The target is a Pseudomonas protein described as a colicin, possibly a single domain of it. Its site combines strand residues with neighboring loops and a helix, and the binder is an antibody Fv.

Target sequence: MLFATKLPDWLVACFRIALLGEIYTNIRAIAVGYHDSGFVLIRYYLDRQPTDFDLESLEVVATNLDALGGKEQAINKIDIQCVHAAGAKRDLDPISGFVYSRREHE

Starting Fv: VH: QVQLVQSGAEVKKPGASVKVSCKASGYTFTSYYMHWVRQAPGQGLEWMGRIYPKAGLTKYAPRLQDRVTMTRDTSTSTVYMELSSLRSEDTAVYYCAREDLSGGYYWGQGTTVTVSS VL: DVVMTQSPLSLPVTLGQPASISCKSSQSLLDSDGKAHLNWFQQRPGQSPRRLIYWMSTRDSGVPDRFSGSGSGTDFTLKISRVEAEDVGVYYCMQDRYLPDTFGQGTRLEIK

A model of the two together, with the target as the first chain:
């Protein structure tokens, strides 16, 4: 599956709502993959090995997003991934684009 | 090999509810969407909805949305479909079907639900 | 909803002869990768449906090569090059690009 090279504006707006109150300190970045079949991949890049808390937290965001997308018919399927990312943030794969990036030093 | 084993046949009266189970094996249960499709006697296939076991996400056919609930239990690799306020028109074979990553479905054996007064 | 229209609805065929089943979608099933999200299922009498073809033209594992799929973004064909007695049943096309997933009405294949 080839993801789009950028996120459509309507999807970025959906993520703004879906992420309200859901971001926490261990999230380094959130990358989103979009395909025009309506497939959305949400990836957390974490500064630690993923725990059940991290997966459950991402499930909430997926649920929030799915509730918004159902109204627009443009989101068909959502998948979620939590990844421990120890390397430089500039090397992280944005997929179709980031919707969150933590301010980091150095 | 992939196996989807459904609960046994049910006979219900109008107004009751039915809950059909589908136990999955032979693959990573949380990695695939599970669909429910029904087929009334002598009729074609009707999509009822789906659940994503990894995140508990559900979508239902609009015709059934007020009466259908899909759930999962990841510890037993089982999905459930519950249909309430049964009518005679709900008499059908009910299938769970695992979505394949390449498209399409792999089907369970079916569960006959008969709704009669 | 994407409407899937099959023809014919009833298809009597002589053993050993070819059969052809048509399916039309009300909108294109092509994605940006050039894949058509069109599937074919076979349902033998008294059995669950079985996947034959996915992505319009790819045979599932264990499906005989006498089955083939072809088409465009909206017009699809399932062909059986030589019908055998075991091919009796109902054939469904299904699209899974757009919610809700939708099926054609089915084509009943029978031996004359």
């Amino acid at each position: 599956m080839l993801f789009a090279t950028k996120l459509p504006d309507w999807l970025v707006a959906c993520f703004r709502i879906a992420l309200l109150g859901e971001i926490y300190t261990n999230i380094r970045a959130i990358a989103v993959g979009y395909h025009d079949s309506g497939f959305v991949l949400i990836r957390y890049y974490l500064d630690r090995q993923p725990t059940d808390f991290d997966l459950e937290s991402l499930e909430v965001v997926a649920t929030n997003l799915d509730a918004l997308g159902g109204k627009e018919q443009a989101i068909n399927k959502i998948d979620i991934q939590c990844v421990h990312a120890a390397g430089a943030k500039r090397d992280l794969d944005p997929i179709s684009g980031f919707v969150y990036s933590r301010r980091e030093h150095e | 090999q992939v196996q989807l084993v459904q609960s046994g046949a049910e006979v219900k009266k109008p107004g009751a509810s039915v809950k059909v189970s589908c136990k999955a094996s032979g693959y990573t249960f949380t990695s695939y969407y599970m669909h429910w499709v029904r087929q009334a006697p002598g009729q074609g296939l009707e999509w009822m909805g789906r659940i994503y076991p990894k995140a508990g996400l559900t979508k239902y056919a609009p015709r059934l949305q007020d009466r259908v609930t899909m759930t999962r239990d990841t510890s037993t690799s089982t999905v459930y479909m519950e249909l309430s306020s049964l009518r005679s028109e709900d008499t059908a074979v009910y299938y769970c079907a695992r979505e394949d990553l390449s498209g399409g479905y792999y089907w369970g054996q079916g569960t006959t639900v008969t709704v009669s007064s | 909803d994407v409407v899937m229209t099959q023809s014919p609805l009833s298809l009597p065929v002589t053993l050993g002869q070819p059969a052809s089943i048509s399916c039309k979608s009300s909108q294109s099933l092509l994605d940006s990768d050039g894949k058509a999200h069109l599937n074919w299922f076979q349902q033998r009498p008294g059995q669950s449906p079985r996947r034959l073809i996915y992505w319009m033209s790819t045979r599932d594992s264990g499906v005989p090569d006498r089955f083939s799929g072809s088409g465009s973004g909206t017009d699809f064909t399932l062909k059986i090059s030589r019908v055998e007695a075991e091919d009796v049943g109902v054939y469904y096309c299904m699209q899974d690009r757009y919610l809700p997933d939708t099926f054609g009405q089915g084509t009943r294949l029978e031996i004359k």

Binder residues are labeled heavy or light and numbered sequentially along each chain; residues without a chain label belong to the target. At the start, the heavy chain meets the stretch from N76 to I80 and the helix bearing D66, while the light chain lies around H35 and D36. All structures and binding outcomes described here come from computation, not from experiment.

The first step, light D33->N + light R97->H, is predicted to weaken binding greatly. In the starting model, light D33 in CDR-L1 hydrogen-bonds to H35 and the backbone of L2, while light R97 in CDR-L3 forms a salt bridge with D36. The mutant cannot be placed reliably. A short, mostly neutral histidine probably cannot replace that bridge, although either mutation could be responsible.

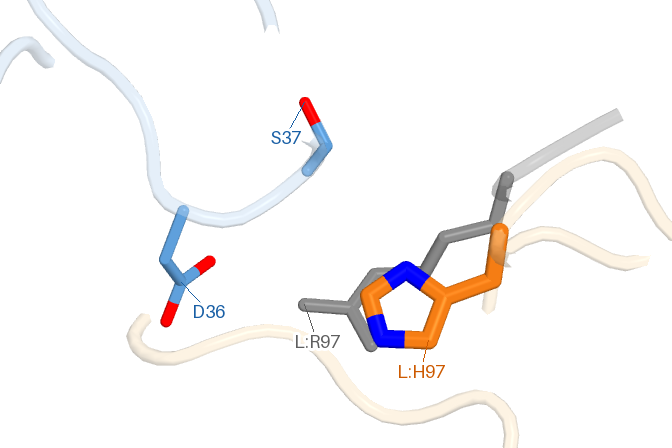
Light R97->H is shown beside D36 and S37, with the old side chain gray, the new one orange and target residues blue. Each close-up shows one of several predicted models, with close polar atoms joined by dashes; the discussion ignores those that don't recur across predictions.

Heavy L57->F + heavy E99->W + light S32->T is strongly disfavored by the calculation. Originally, heavy L57 rests against A62, T63, D66 and I78, heavy E99 pairs with K77, and light S32 hydrogen-bonds to H35 and D36. No dependable complex emerges, but added bulk and the loss of the charge opposite K77 are plausible causes.

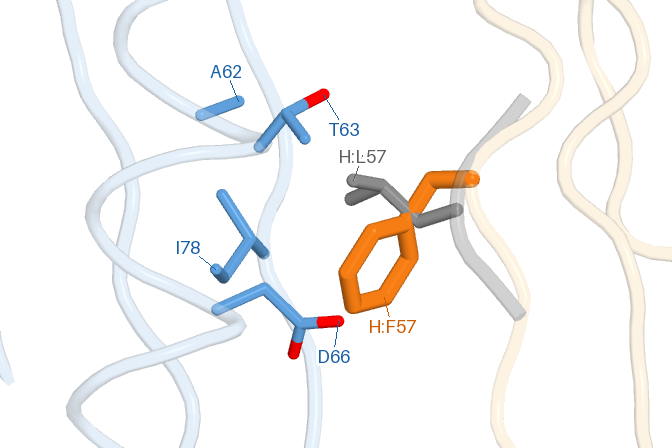
Heavy L57->F is laid onto the earlier pose beside A62, T63, D66 and I78.

With heavy L57->I + light R97->K, the Fv is expected to be a weaker binder. Isoleucine remains hydrophobic but branches nearer the backbone, and lysine offers D36 a positive charge without arginine's broad hydrogen-bonding group. The new geometry is uncertain, yet the result suggests that shape matters at one or both positions.

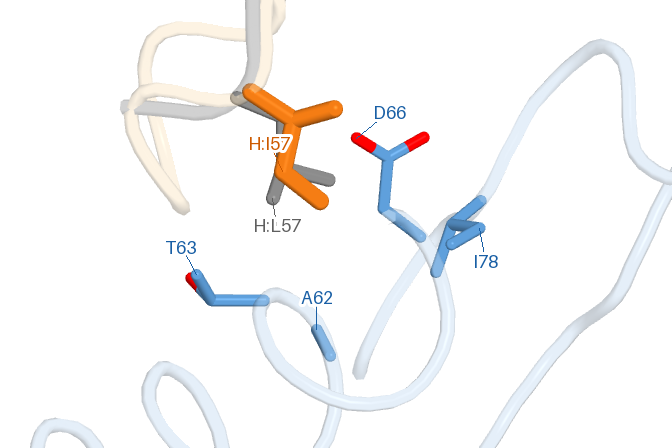
Heavy L57->I appears with A62, T63, D66 and I78.

The next step, heavy G104->D + heavy Y105->F + light K35->N, is predicted to be highly deleterious. None of these CDR-H3 and CDR-L1 residues holds a lasting contact with the target, and the mutant's placement is unresolved, so the contacts do not explain the loss.

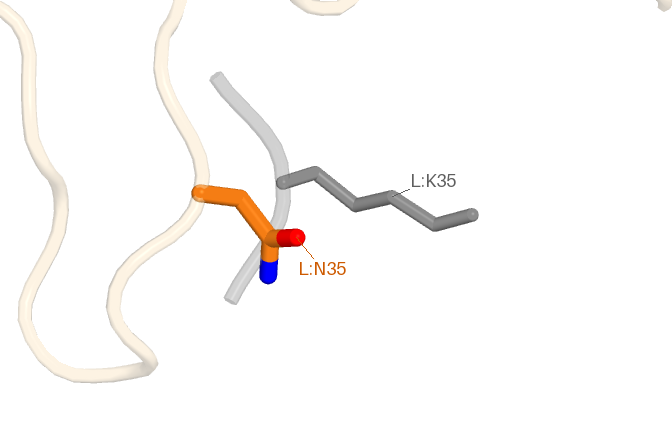
Light K35->N is laid onto the earlier pose, with no target residue near enough to draw.

Heavy G104->D + light K35->Y is predicted to weaken binding. Neither position engages the target steadily before or after, but heavy E99 loses its packing against K77. Replacing a flexible glycine may reshape CDR-H3, although the light mutation could also contribute.

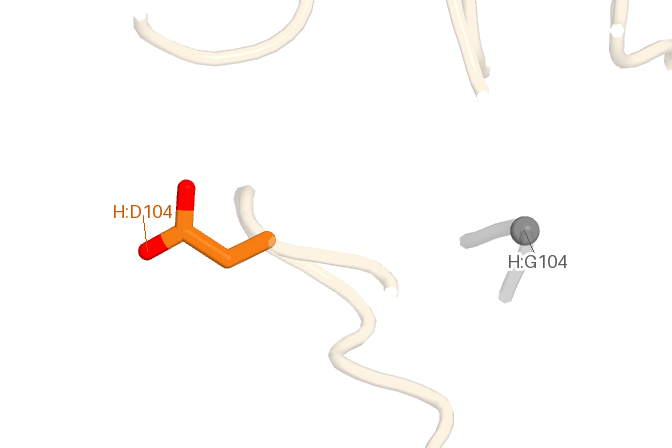
Heavy G104->D is shown with the old binder laid onto the new pose and no target residue in range.

For heavy R50->S + light D96->L + light R97->W, the prediction is severely damaging. Heavy R50 in CDR-H2 hydrogen-bonds to both the side chain and backbone of N76, which light D96 only grazes. Serine is probably too short to keep those bonds, and tryptophan cannot reproduce the salt bridge from light R97 to D36. There is no trustworthy mutant structure to confirm either reading.

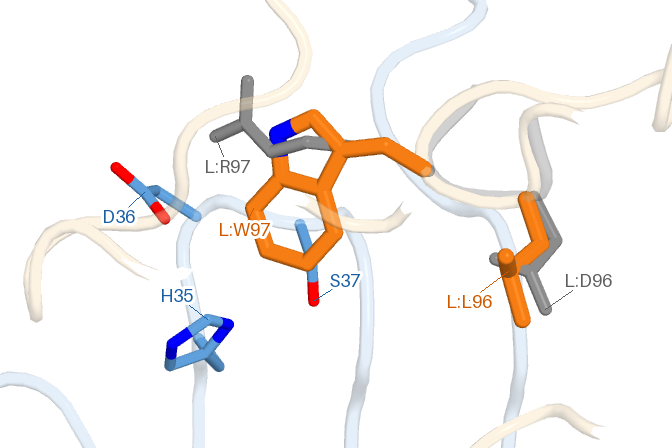
Light R97->W + light D96->L is laid onto the earlier pose near H35, D36 and S37.

Heavy K54->R, made alone, is expected to give a much weaker binder. This CDR-H2 lysine forms a salt bridge with D79, lies against I80 and hydrogen-bonds to its backbone. Arginine preserves the charge, so its larger end group may fit poorly in this particular background, though the model does not settle where the mutant sits.

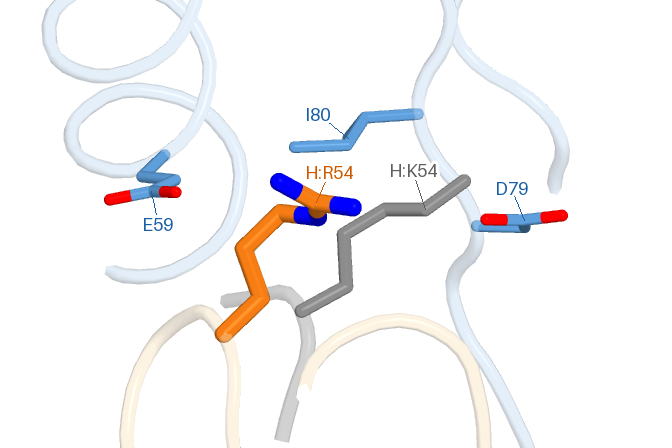
Heavy K54->R is drawn with E59, D79 and I80.

Heavy F29->S, still on the starting sequence, is predicted to be beneficial and becomes the working design. This CDR-H1 position has no persistent target contact in either form. Elsewhere, heavy S31 gains a hydrogen bond to D79 and heavy L101 settles against the same residue, while heavy E99 loses its packing on K77. Phenylalanine here commonly anchors the loop inside the domain, so its removal may let the loops adjust toward D79.

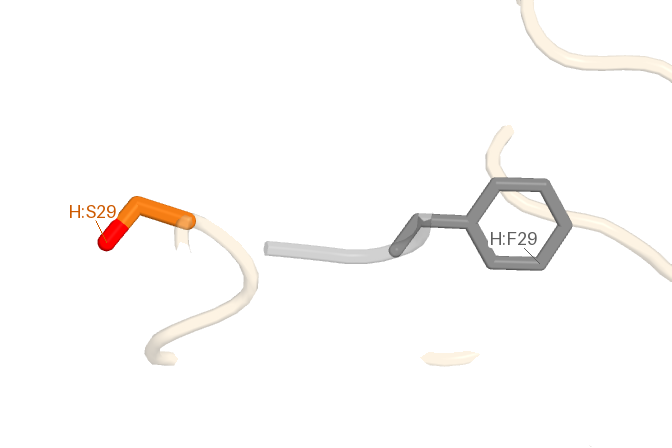
Heavy F29->S is shown with the old binder laid onto the new pose and no target residue close by.

On this background, heavy T58->N + heavy K59->Q is predicted to weaken binding sharply. Heavy T58 merely brushes D66 on the helix, whereas heavy K59 forms a salt bridge with it. Losing that charge to neutral glutamine is a likely cost, but the mutations are not separated and the resulting complex is uncertain.

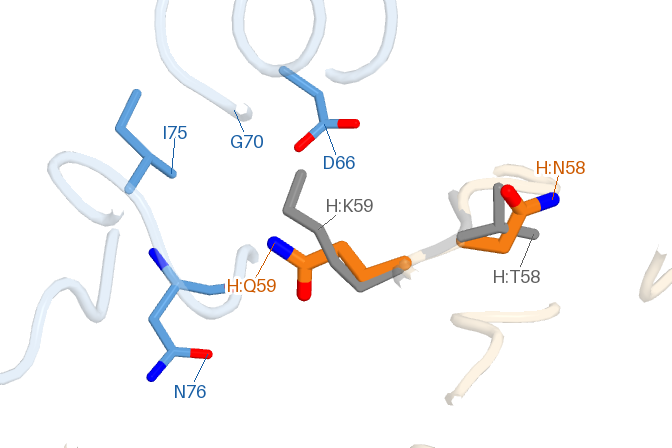
Heavy K59->Q + heavy T58->N is laid onto the earlier pose with D66, G70, I75 and N76.

Heavy S31->N + light S32->I + light L99->A is heavily disfavored by the calculation. In the working design, heavy S31 hydrogen-bonds to D79, light S32 does so to D36, and light L99 lies against Q73 and N76. No reliable arrangement is found. Small hydroxyl groups may suit these aspartates better than the larger replacements, and alanine offers much less packing surface than leucine.

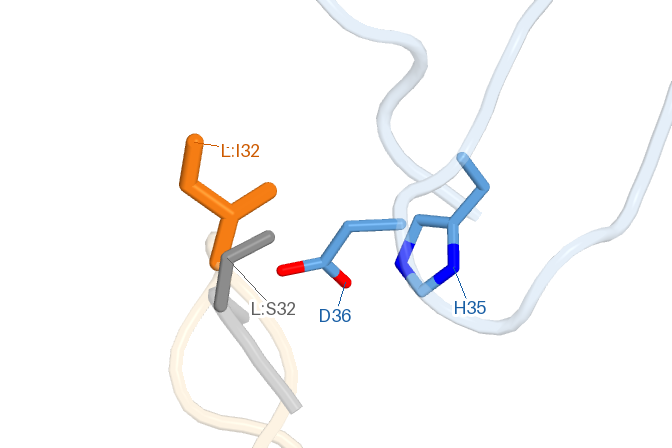
Light S32->I is shown next to H35 and D36.

Heavy K54->R + light D101->S is predicted to strengthen binding, and both mutations enter the working design. Going into this step, heavy K54 touches L55 and I80 and no longer bridges to D79. Arginine keeps the packing on I80 and the hydrogen bond to its backbone, while light position 101 in CDR-L3 has no steady contact either way. These contacts do not explain the gain. Since the same arginine was disfavored earlier, the difference presumably lies with heavy S29, light S101 or both.

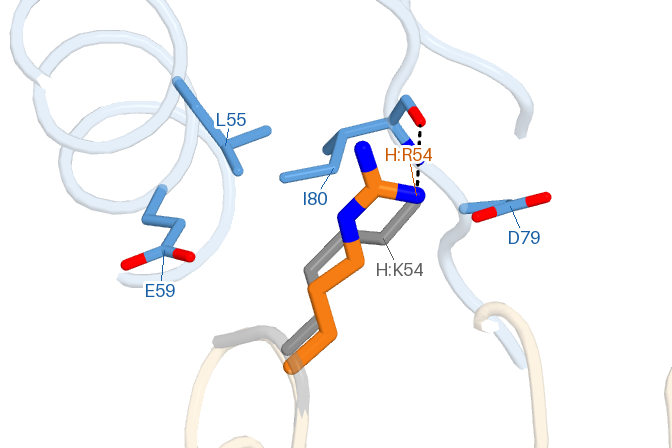
Heavy K54->R appears among L55, E59, D79 and I80.

Heavy S102->D is predicted to be deleterious. Neither serine nor aspartate at this CDR-H3 position makes a sustained target contact, so no lost interaction accounts for the result.

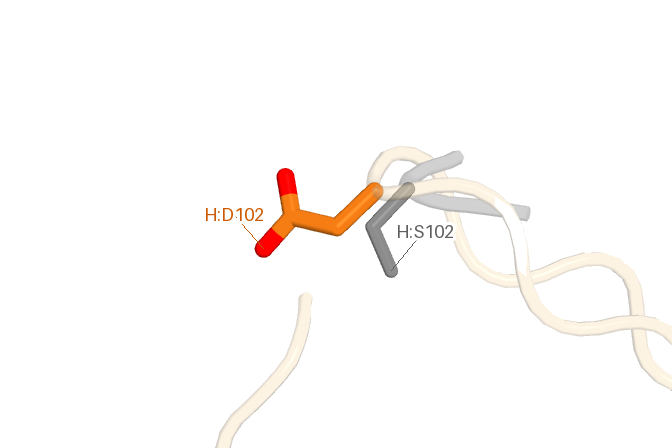
Heavy S102->D is shown with no target residue within drawing distance.

Combining heavy Y33->E + light R97->N is expected to yield a far weaker binder. Heavy Y33 in CDR-H1 lies along K77 and hydrogen-bonds to the backbone of I78, while light R97 still pairs with D36. Glutamate might attract K77, but it lacks tyrosine's ring and reach, and asparagine removes the charge facing D36. With the mutant's position in doubt, either loss could matter.

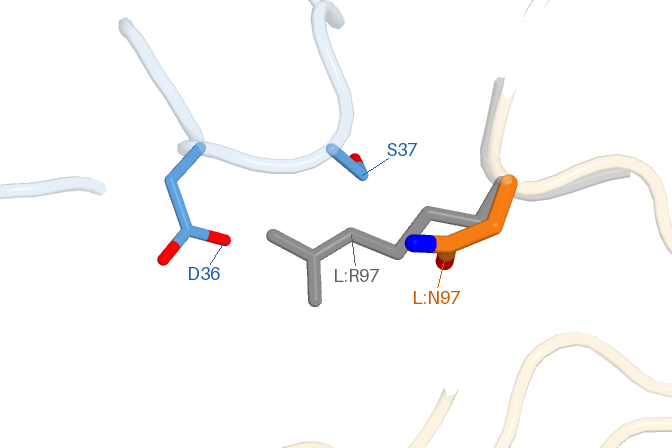
Light R97->N is laid onto the earlier pose beside D36 and S37.

On its own, heavy Y105->F is predicted to be very damaging. Only a hydroxyl is removed, and neither ring contacts the target consistently. The hydroxyl may instead support CDR-H3 or the pairing of the chains, which would also fit the large loss in the earlier step containing this mutation.

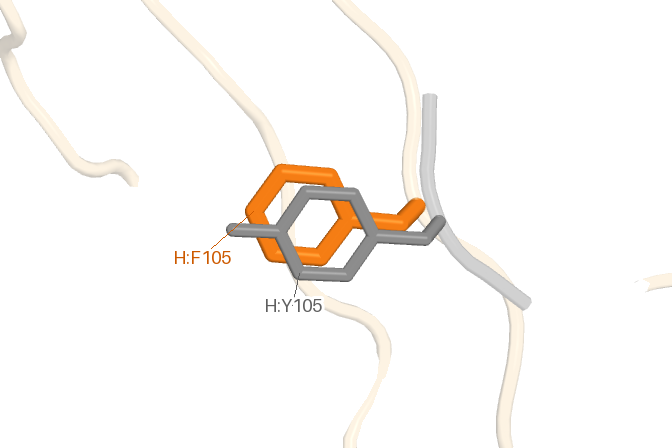
Heavy Y105->F is shown with no target residue near enough to include.

Heavy Y52->F + heavy S102->D + light H37->D is predicted to be advantageous, and all three are kept. Heavy Y52 hydrogen-bonds to and rests on D79, whereas phenylalanine lies against the nonpolar I80. Light position 37 trades a glancing contact with S37 for one with K77, where a negative charge may help. Heavy R50 gains packing on K77 and light W55 on M1 and S37, while light L99 loses its packing on N76. Because heavy S102->D was disfavored alone, the benefit probably comes from the other mutations or from the combination.

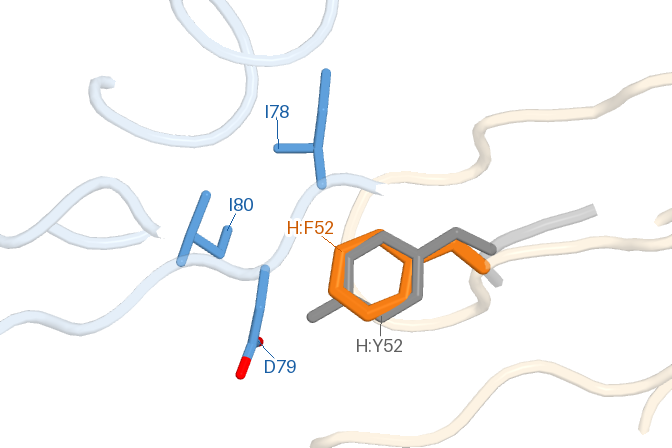
Heavy Y52->F is drawn with I78, D79 and I80.

The best design overall thus carries heavy F29->S + heavy Y52->F + heavy K54->R + heavy S102->D + light H37->D + light D101->S. It is expected to be a much stronger binder than the start, and its interface is modelled with confidence.

Final Fv: VH: QVQLVQSGAEVKKPGASVKVSCKASGYTSTSYYMHWVRQAPGQGLEWMGRIFPRAGLTKYAPRLQDRVTMTRDTSTSTVYMELSSLRSEDTAVYYCAREDLDGGYYWGQGTTVTVSS VL: DVVMTQSPLSLPVTLGQPASISCKSSQSLLDSDGKADLNWFQQRPGQSPRRLIYWMSTRDSGVPDRFSGSGSGTDFTLKISRVEAEDVGVYYCMQDRYLPSTFGQGTRLEIK

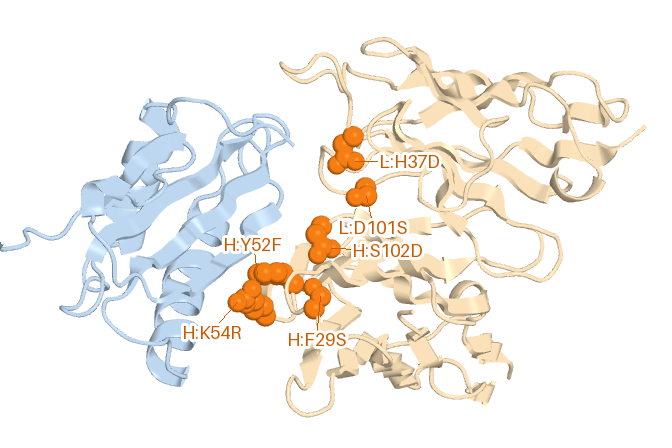
The whole final complex is shown with the target pale blue, the binder pale orange and side chains that differ from the start as orange spheres.

The predictions favor a binder that follows the target from N76 to I80 with both backbone hydrogen bonds and packing. This calls for arginine at heavy 50 against N76, tyrosine at heavy 33 against K77 and I78, and an aromatic ring at heavy 52 with a long basic side chain at heavy 54 against I80. Acidic heavy E99 and light D96 pair with K77, while small, polar heavy S31 and hydrophobic heavy L101 meet D79. At the helix, the models prefer leucine at heavy 57 and a positive charge at heavy 59 opposite D66. Around H35 to S37, they retain polar light S32 and light D33, aromatic light W55, and light R97, which ends up bonding to the backbones of S37 and Q73 rather than bridging to D36.

The calculations disfavor combinations that strip the charges from this interface or add bulk at heavy 57, heavy 99 and light 32, and every tested combination that replaces light R97, although these positions are never isolated. They also favor keeping tyrosine at heavy 105 and placing serine at heavy 29, neither of which steadily touches the target. Such supporting positions deserve attention, and even a conservative mutation such as heavy K54->R has to be judged in the sequence that carries it.